Mutating an antibody Fv against acyl carrier protein

The target is acyl carrier protein: MLEQIKKMVADNLGVEESKITENASFKDDLGADSLDLFELTMALEDEYGIEIPSEDLEKIVTVGDVVEYVNAHKE

The starting binder, with its heavy and light chains each numbered sequentially, is: VH: EVQLVESGGGLVQPKGSLKLSCAASGFTFSDYLMNWVRQAPGKGLEWVARISIAKFNYATYYADSVKDRFTISRDDSQSMLYLQMNNLKTEDTAMYYCVRQAVIELGYVVVTYFDYWGQGTLVTVSA VL: DIQMTQSTSSLSASLGDRVTISCRASQDISNYLNWYQQKPDGTVKVLIYYASNLQSGVPSRFSGSGSGTDYSLTISNLEQEDIATYFCQQSERRIATFGGGTKLEIK

This is the structural model for those sequences.
């Protein structure tokens, strides 16, 4: 799961997968802008069959936060 | 000045097809998510479709009411947005608006809204 | 799916009045709500985004408020140019859901 999420993040943000760590912040470390985050969220929802309410998204800051969220809400 | 000018509306019979166009100017078209929103006569607004930008492989999204019948597309070199409408129904009768979508940061939240709208083009589906 | 309800479909007021238009969501939407103005000629523009943020170029007599499920658009000192239909919209990444609209008329 972590490696799959890293690949999705790399593809959506246009960053090298090797620069993506579990503690990396989307905005501060990976340089995601508002459109990047908007589109990445939709890609994650489609891949894992989940819905991420905007209020939950506010609490998701790092790549590790995504992994935790997906594990908790998958199915 | 941001401008969105729709065209291609008209009268069409049920099960027919029609292609709408939207000419965009006054901004970098290729940087923006683009949408179609419609309004049936005397009714409210209904979102129809969205297309993303090249960075996100022009990903498309559709309202359930038009899925598999309508196709949104864009030509960034000509700053054009399109809506191919197939198998039209009387329920598709509406004013169709070309709409630009803003996606911005407000503190730590990402918000989105439709910041510029065209004047619309009328589609009438009648037997 | 979230439903947006504008219980008042038509509202009459006098020039100079303070007018409040209500919008209710079927569940808590955490201020992810926008307001749009549609003039009688059909032109549409955004007024308010994220419940209370005024779009650039919109007169300061427009304001938005509310939280949770209940939101309002307020027009202070109503002017003739404010004759329009006002739509609330829950902003979702996949779909946009609009309220039914409130038509504002001058007495």
């Amino acid at each position: 799961m972590l490696e799959q999420i890293k690949k999705m993040v790399a593809d959506n943000l246009g960053v090298e997968e090797s620069k993506i760590t579990e503690n990396a912040s989307f905005k501060d470390d990976l340089g995601a802008d508002s459109l990047d985050l908007f589109e990445l969220t939709m890609a994650l929802e489609d891949e894992y069959g989940i819905e991420i309410p905007s209020e939950d998204l506010e609490k998701i800051v790092t790549v590790g936060d995504v992994v935790e969220y997906v594990n908790a809400h998958k199915e | 000045e941001v401008q969105l000018v729709e065209s291609g509306g008209g009268l069409v019979q049920p099960k027919g097809s029609l292609k709408l166009s939207c000419a965009a100017s006054g901004f970098t078209f290729s940087d923006y998510l683009m949408n179609w929103v419609r309004q049936a006569p005397g009714k409210g607004l209904e979102w129809v479709a969205r297309i993303s930008i090249a960075k996100f492989n022009y990903a498309t999204y559709y309202a359930d009411s038009v899925k598999d019948r309508f196709t949104i597309s864009r030509d960034d070199s000509q700053s054009m947005l399109y809506l191919q409408m197939n198998n039209l129904k009387t329920e598709d009768t509406a004013m169709y608006y070309c709409v630009r979508q803003a996606v911005i940061e407000l503190g730590y939240v990402v918000v989105t809204y439709f910041d510029y709208w065209g004047q619309g083009t009328l589609v009438t589906v009648s037997a | 799916d979230i439903q947006m309800t504008q219980s008042t479909s038509s509202l009459s007021a006098s020039l100079g009045d303070r007018v409040t238009i209500s919008c209710r969501a079927s569940q808590d939407i955490s201020n992810y709500l926008n307001w749009y103005q549609q003039k009688p000629d059909g032109t549409v523009k955004v007024l308010i985004y994220y419940a209370s943020n005024l779009q650039s170029g919109v007169p300061s007599r427009f304001s938005g408020s509310g939280s949770g499920t209940d939101y309002s658009l307020t027009i202070s000192n109503l002017e003739q140019e404010d004759i329009a239909t006002y739509f609330c919209q829950q902003s979702e990444r996949r779909i946009a859901t609009f309220g039914g609209g409130t038509k504002l008329e001058i007495k």

All structures and binding changes here are computed predictions, not laboratory measurements.

1. Does light Y32W leave predicted binding unchanged? Yes, it is about the same. In CDR-L1, the tyrosine rests against target S54 and hydrogen-bonds to target E58. Tryptophan keeps the packing but loses the bond, which suggests that the bond is dispensable. The starting sequence remains the working design.

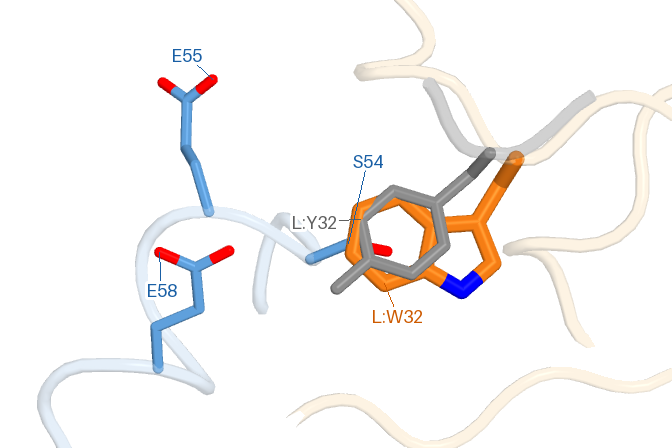
Light Y32W is shown with target S54, E55 and E58, with the old side chain gray, the new one orange and the target residues blue. Dashes in these pictures mark polar contacts in a single prediction; the text goes by what most predictions agree on, which may be fewer bonds.

2. Do heavy V110Q and light Y32K together gain or lose affinity? Neither; predicted affinity is roughly conserved. Heavy 110, in CDR-H3, keeps its contact with target L37 but leaves S34. The light-chain lysine hydrogen-bonds to target S54, replacing the tyrosine's packing there and its bond to E58. Other contacts come and go, perhaps balancing out, and neither mutation is kept.

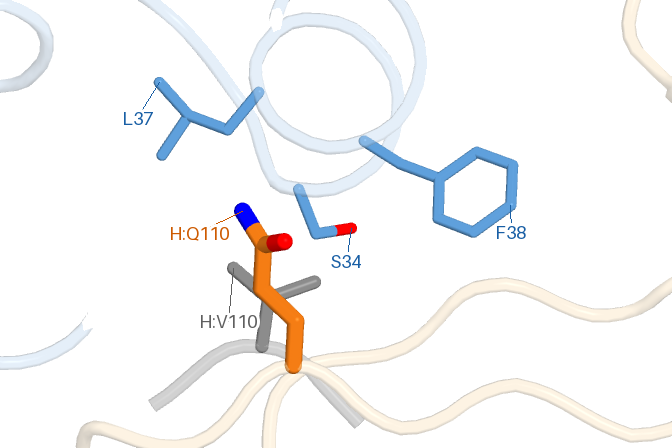
Heavy V110Q is shown with target S34, L37 and F38.

3. Would heavy E105R hurt the binder's grip? No, modelled binding holds steady. This is surprising, because the CDR-H3 glutamate forms a salt bridge with target K27 and touches S34, whereas arginine puts a positive charge beside that lysine. New light-chain contacts with target S54 and E55 may compensate, or the bridge may be worth little. The glutamate stays.

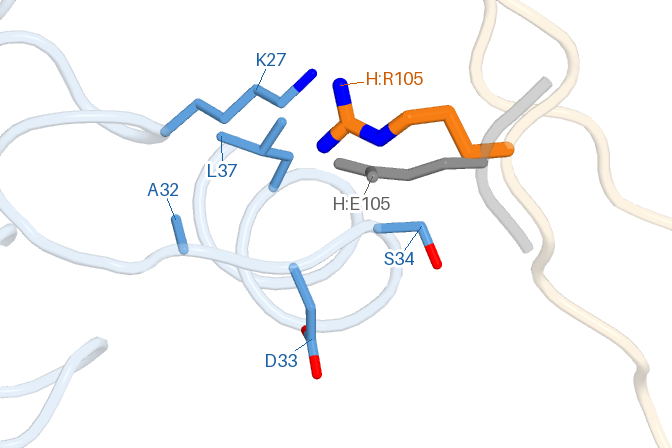
Heavy E105R is shown with target residues including K27, D33 and S34.

4. How would you rate heavy I104L with heavy Y108F for affinity: positive, negative or null? Negative, the prediction says. Both sit in CDR-H3, at the margin of the interface. Heavy 104 only grazes target S34 before and after, while heavy 108 goes from no consistent contact to brushing target K27. These contacts do not explain the loss, and the pair is dropped.

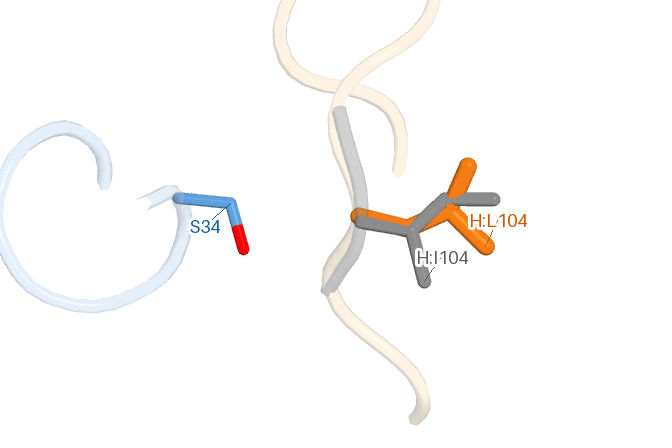
Heavy I104L is shown with target S34.

5. If heavy V109L and light E92V were made together, would the binder lose grip? No, its grip is predicted to tighten. Heavy 109 lies against target E58 either way. Light 92, in CDR-L3, previously had no stable partner and now forms a backbone-to-backbone hydrogen bond with target S54. Elsewhere, heavy V110 reaches target L57 and the heavy Y108 backbone bonds to target K27, though some heavy-chain packing is lost. Removing a negative charge near an acidic surface may let the loop settle closer, but neither mutation can take the credit alone. Both enter the working design.

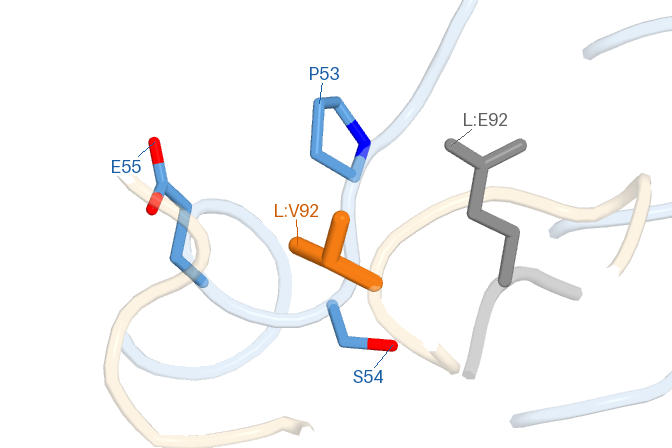
Light E92V is shown with target P53, S54 and E55, with the old binder laid onto the new pose.

6. Is it true, as a colleague thinks, that light I95P binds more poorly than the working design? No, it is predicted to bind more strongly. Neither residue makes lasting contact with the target, so the contacts offer no explanation. Proline restricts the backbone and may hold CDR-L3 in a shape that suits the neighboring interface residues. It is carried forward.

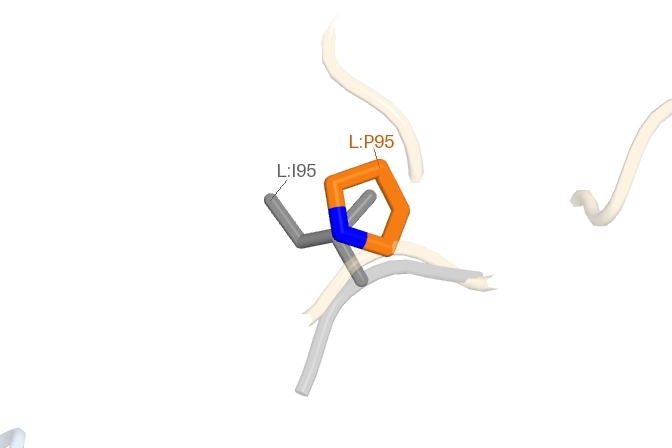
Light I95P is shown with no target residue close enough to draw.

7. Does heavy Y108F on its own leave binding unchanged? Yes, computed binding is much the same. Tyrosine skims target K27 and E58 in this comparison, and phenylalanine skims only E58, so the hydroxyl seems to matter little. That casts suspicion on heavy I104L in round 4, although the working design has changed since then. The tyrosine stays.

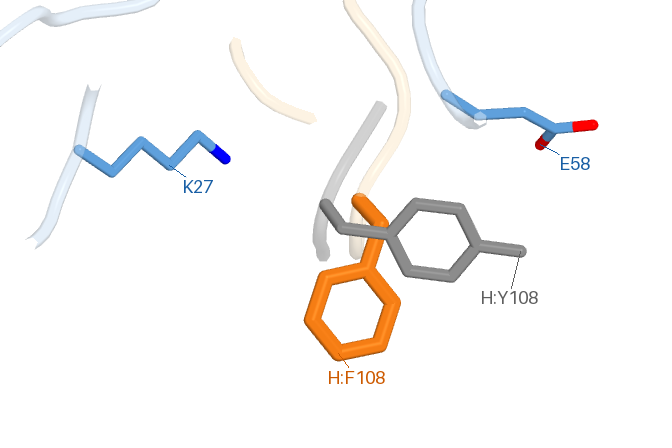
Heavy Y108F is shown with target K27 and E58.

8. Does heavy F56L gain or lose affinity against the working design? It loses a great deal of predicted affinity. The CDR-H2 phenylalanine spreads across target N12, L35, D36 and E39, while leucine reaches only N12 and E39. Gains elsewhere, including a salt bridge from heavy R50 to target E39, do not rescue it. The site appears to need the ring's broad face as well as its hydrophobicity, and phenylalanine is retained.

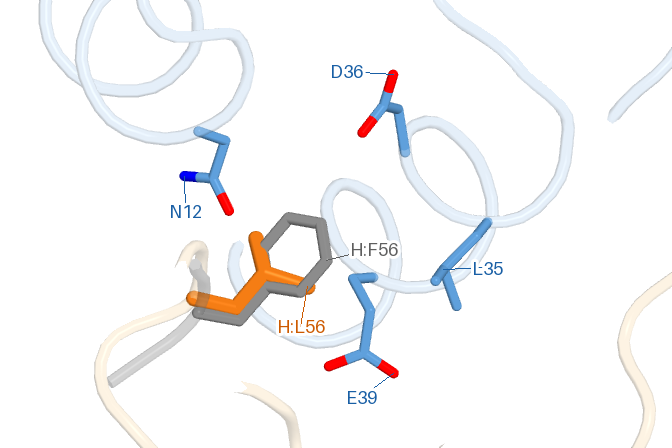
Heavy F56L is shown with target N12, L35, D36 and E39.

9. Would heavy I104L with light S30K hurt the grip? Yes, modelled binding weakens sharply. Light 30 trades its hydrogen bond with target E55 for a salt bridge, and heavy 104 still only grazes target S34. Nearby, however, heavy L109 loses target E58 and heavy V110 loses target L37. Leucine may disturb CDR-H3, which would also fit round 4, but the lysine cannot be cleared. Both are discarded.

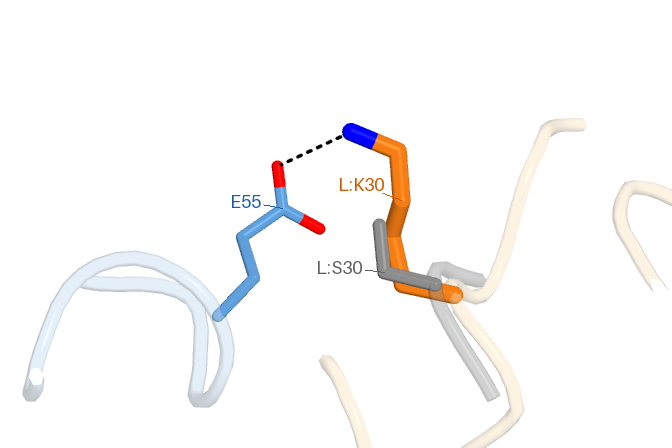
Light S30K is shown with target E55.

10. Is light R94N positive, negative or null for affinity? Negative, by prediction. The CDR-L3 arginine lies along target M42, forms a salt bridge with E45 and hydrogen-bonds to the backbone of I52. Asparagine still meets target M42, but offers E45 only a neutral hydrogen bond and misses I52. Lost charge and reach probably both count, and arginine stays.

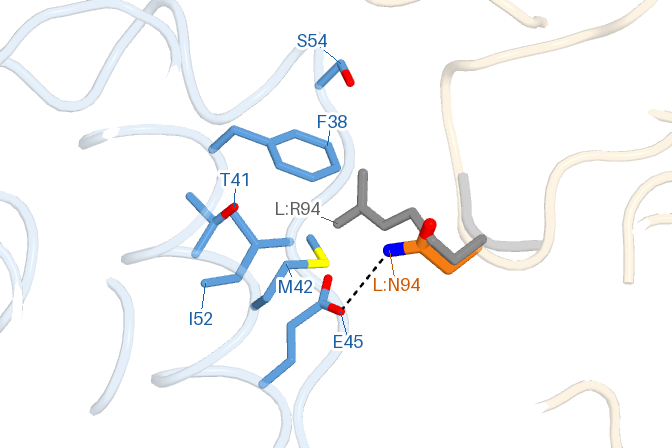
Light R94N is shown with target residues including M42, E45 and I52.

11. If light R94S were made, would the binder lose grip? Yes, its predicted grip loosens greatly. Serine makes only glancing contact with target M42, E45 and E51, giving up the arginine's packing, salt bridge and hydrogen bond. The larger loss fits a side chain too short to preserve even what asparagine does. The working design is unchanged.

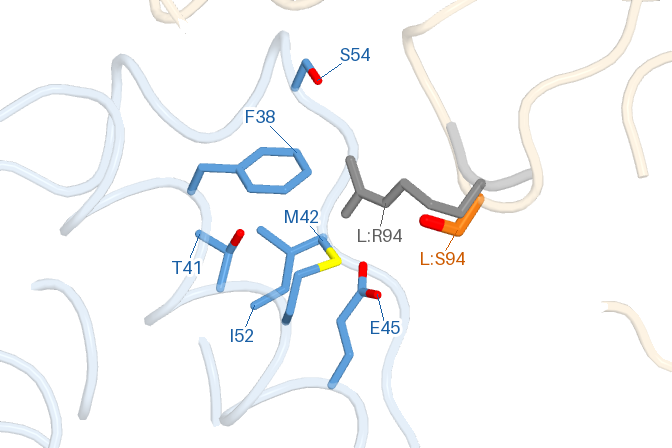
Light R94S is shown with target residues including M42, E45 and I52.

12. Is my colleague justified in thinking that heavy V103I with light R94K binds more poorly? Yes, far more poorly in the prediction. Heavy 103 still nestles against target S34, L35 and F38, but its backbone hydrogen bond to S34 disappears. Lysine keeps the packing on target M42 and the bridge to E45, yet loses the bond to the I52 backbone. Charge alone may not replace arginine's branched bonding group, or isoleucine may crowd its site. This round cannot separate the two, and neither is kept.

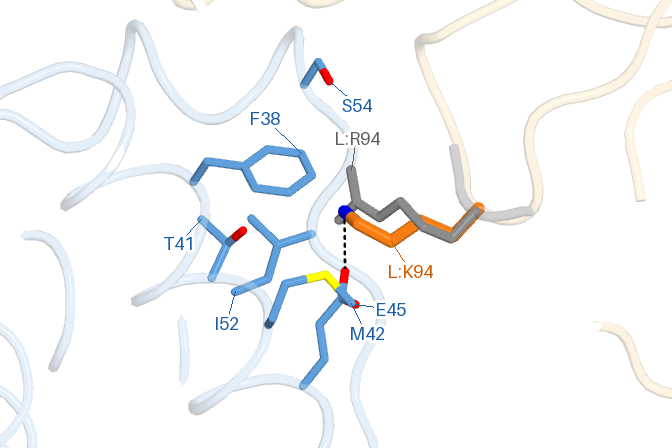
Light R94K is shown with target residues including M42, E45 and I52.

13. Does heavy I53D leave binding unchanged? No, computed binding falls steeply. The CDR-H2 isoleucine scarcely meets target L35, so it might look free to change. Aspartate, however, brings a negative charge close to target E39, and repulsion is the likely cost. Isoleucine remains.

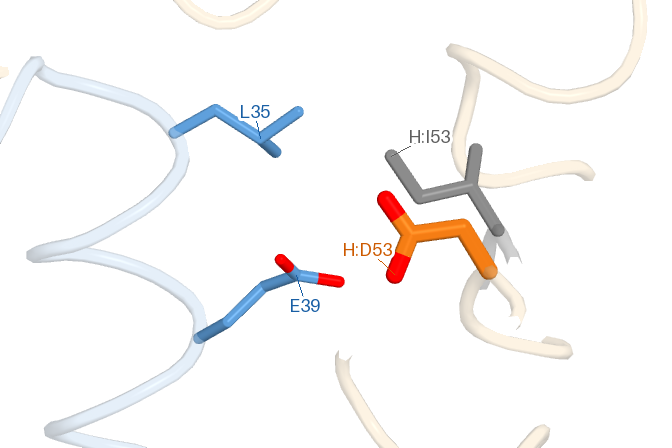
Heavy I53D is shown with target L35 and E39.

14. Do heavy L33Y and heavy R50H together gain or lose affinity? They lose predicted affinity. The CDR-H1 tyrosine keeps leucine's contacts with target L35 and F38, adds E39 and hydrogen-bonds to the L35 backbone. In CDR-H2, histidine gives up arginine's contact with target F38 for E39 and M42. Meanwhile heavy F56, V103 and L109 lose their packing on target L35, S34 and E58, respectively. The new contacts may displace better ones, and the pair is set aside.

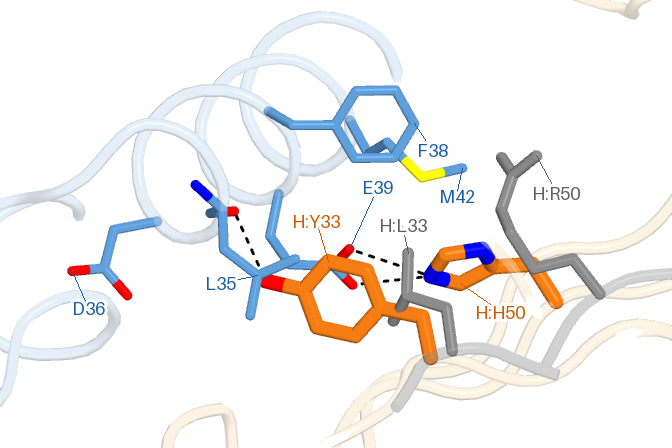
Heavy L33Y and R50H are shown with target L35, D36, F38, E39 and M42.

15. Would light V92T hurt the grip? No, it is predicted to improve it. Threonine preserves the backbone pairing with target S54 and adds hydrogen bonds to the S54 backbone and to E55, although light S30 gives up its own bond to target E55. A valine-like shape carrying a hydroxyl seems to suit this polar patch. The mutation joins the working design.

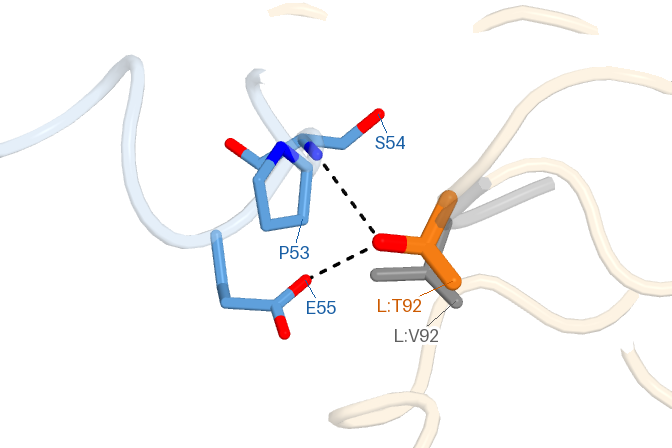
Light V92T is shown with target P53, S54 and E55.

16. Would you rate heavy Y108R with light S30Q as positive, negative or null? Negative for predicted affinity. Heavy 108 loses its backbone hydrogen bond to target K27, and the arginine only brushes target E58. Light 30 rests against target E55 as either serine or glutamine. The lost bond may matter, but either mutation could be responsible, and neither is adopted.

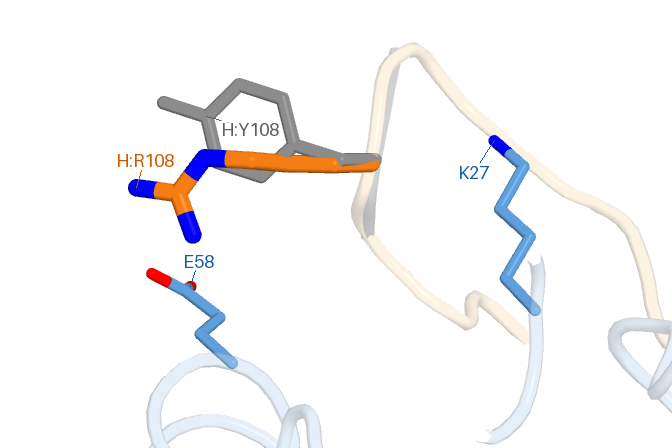
Heavy Y108R is shown with target K27 and E58.

The best design carries heavy V109L, light E92T and light I95P, and is predicted to bind far better than the start, with a confidently modelled interface: VH: EVQLVESGGGLVQPKGSLKLSCAASGFTFSDYLMNWVRQAPGKGLEWVARISIAKFNYATYYADSVKDRFTISRDDSQSMLYLQMNNLKTEDTAMYYCVRQAVIELGYLVVTYFDYWGQGTLVTVSA VL: DIQMTQSTSSLSASLGDRVTISCRASQDISNYLNWYQQKPDGTVKVLIYYASNLQSGVPSRFSGSGSGTDYSLTISNLEQEDIATYFCQQSTRRPATFGGGTKLEIK

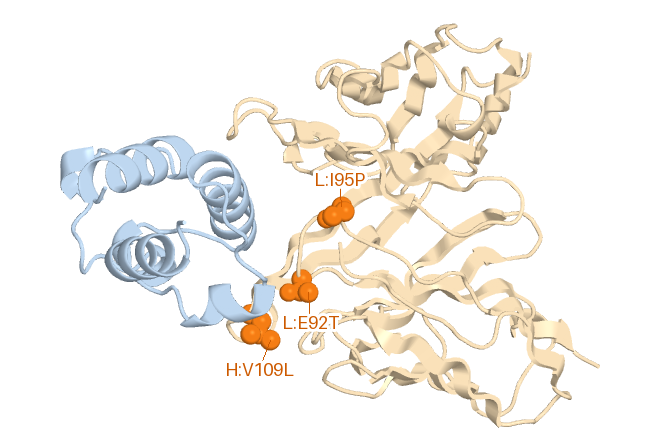
The final complex is shown with the target pale blue, the binder pale orange and the side chains that differ from the start as orange spheres.

What, then, does this target want? The predictions favor hydrophobic cover for the helical surface around target L35, L37 and F38, supplied by heavy L33, F56, V103 and V110. The aromatic ring at heavy 56 is strongly preferred to leucine. Along the acidic edge, heavy S52 and K55 meet target E39 and D36, though neither is tested here.

On the light chain, the predictions favor arginine at 94, which in the final model lies along target M42 and forms salt bridges with E45 and D46, while light R93 pairs with target E51. They also favor a small, neutral hydrogen-bonding residue, threonine, at light 92 beside target S54 and E55, and proline at light 95, possibly for loop shape.

Light 32 and heavy 105 tolerate the substitutions tried without gaining from them. The predictions argue against shortening light R94, placing an acid at heavy 53 and, less certainly, putting leucine at heavy 104. They also caution against counting on added positive charge: even on this acidic target, a variant can gain a salt bridge and still lose much of its predicted affinity.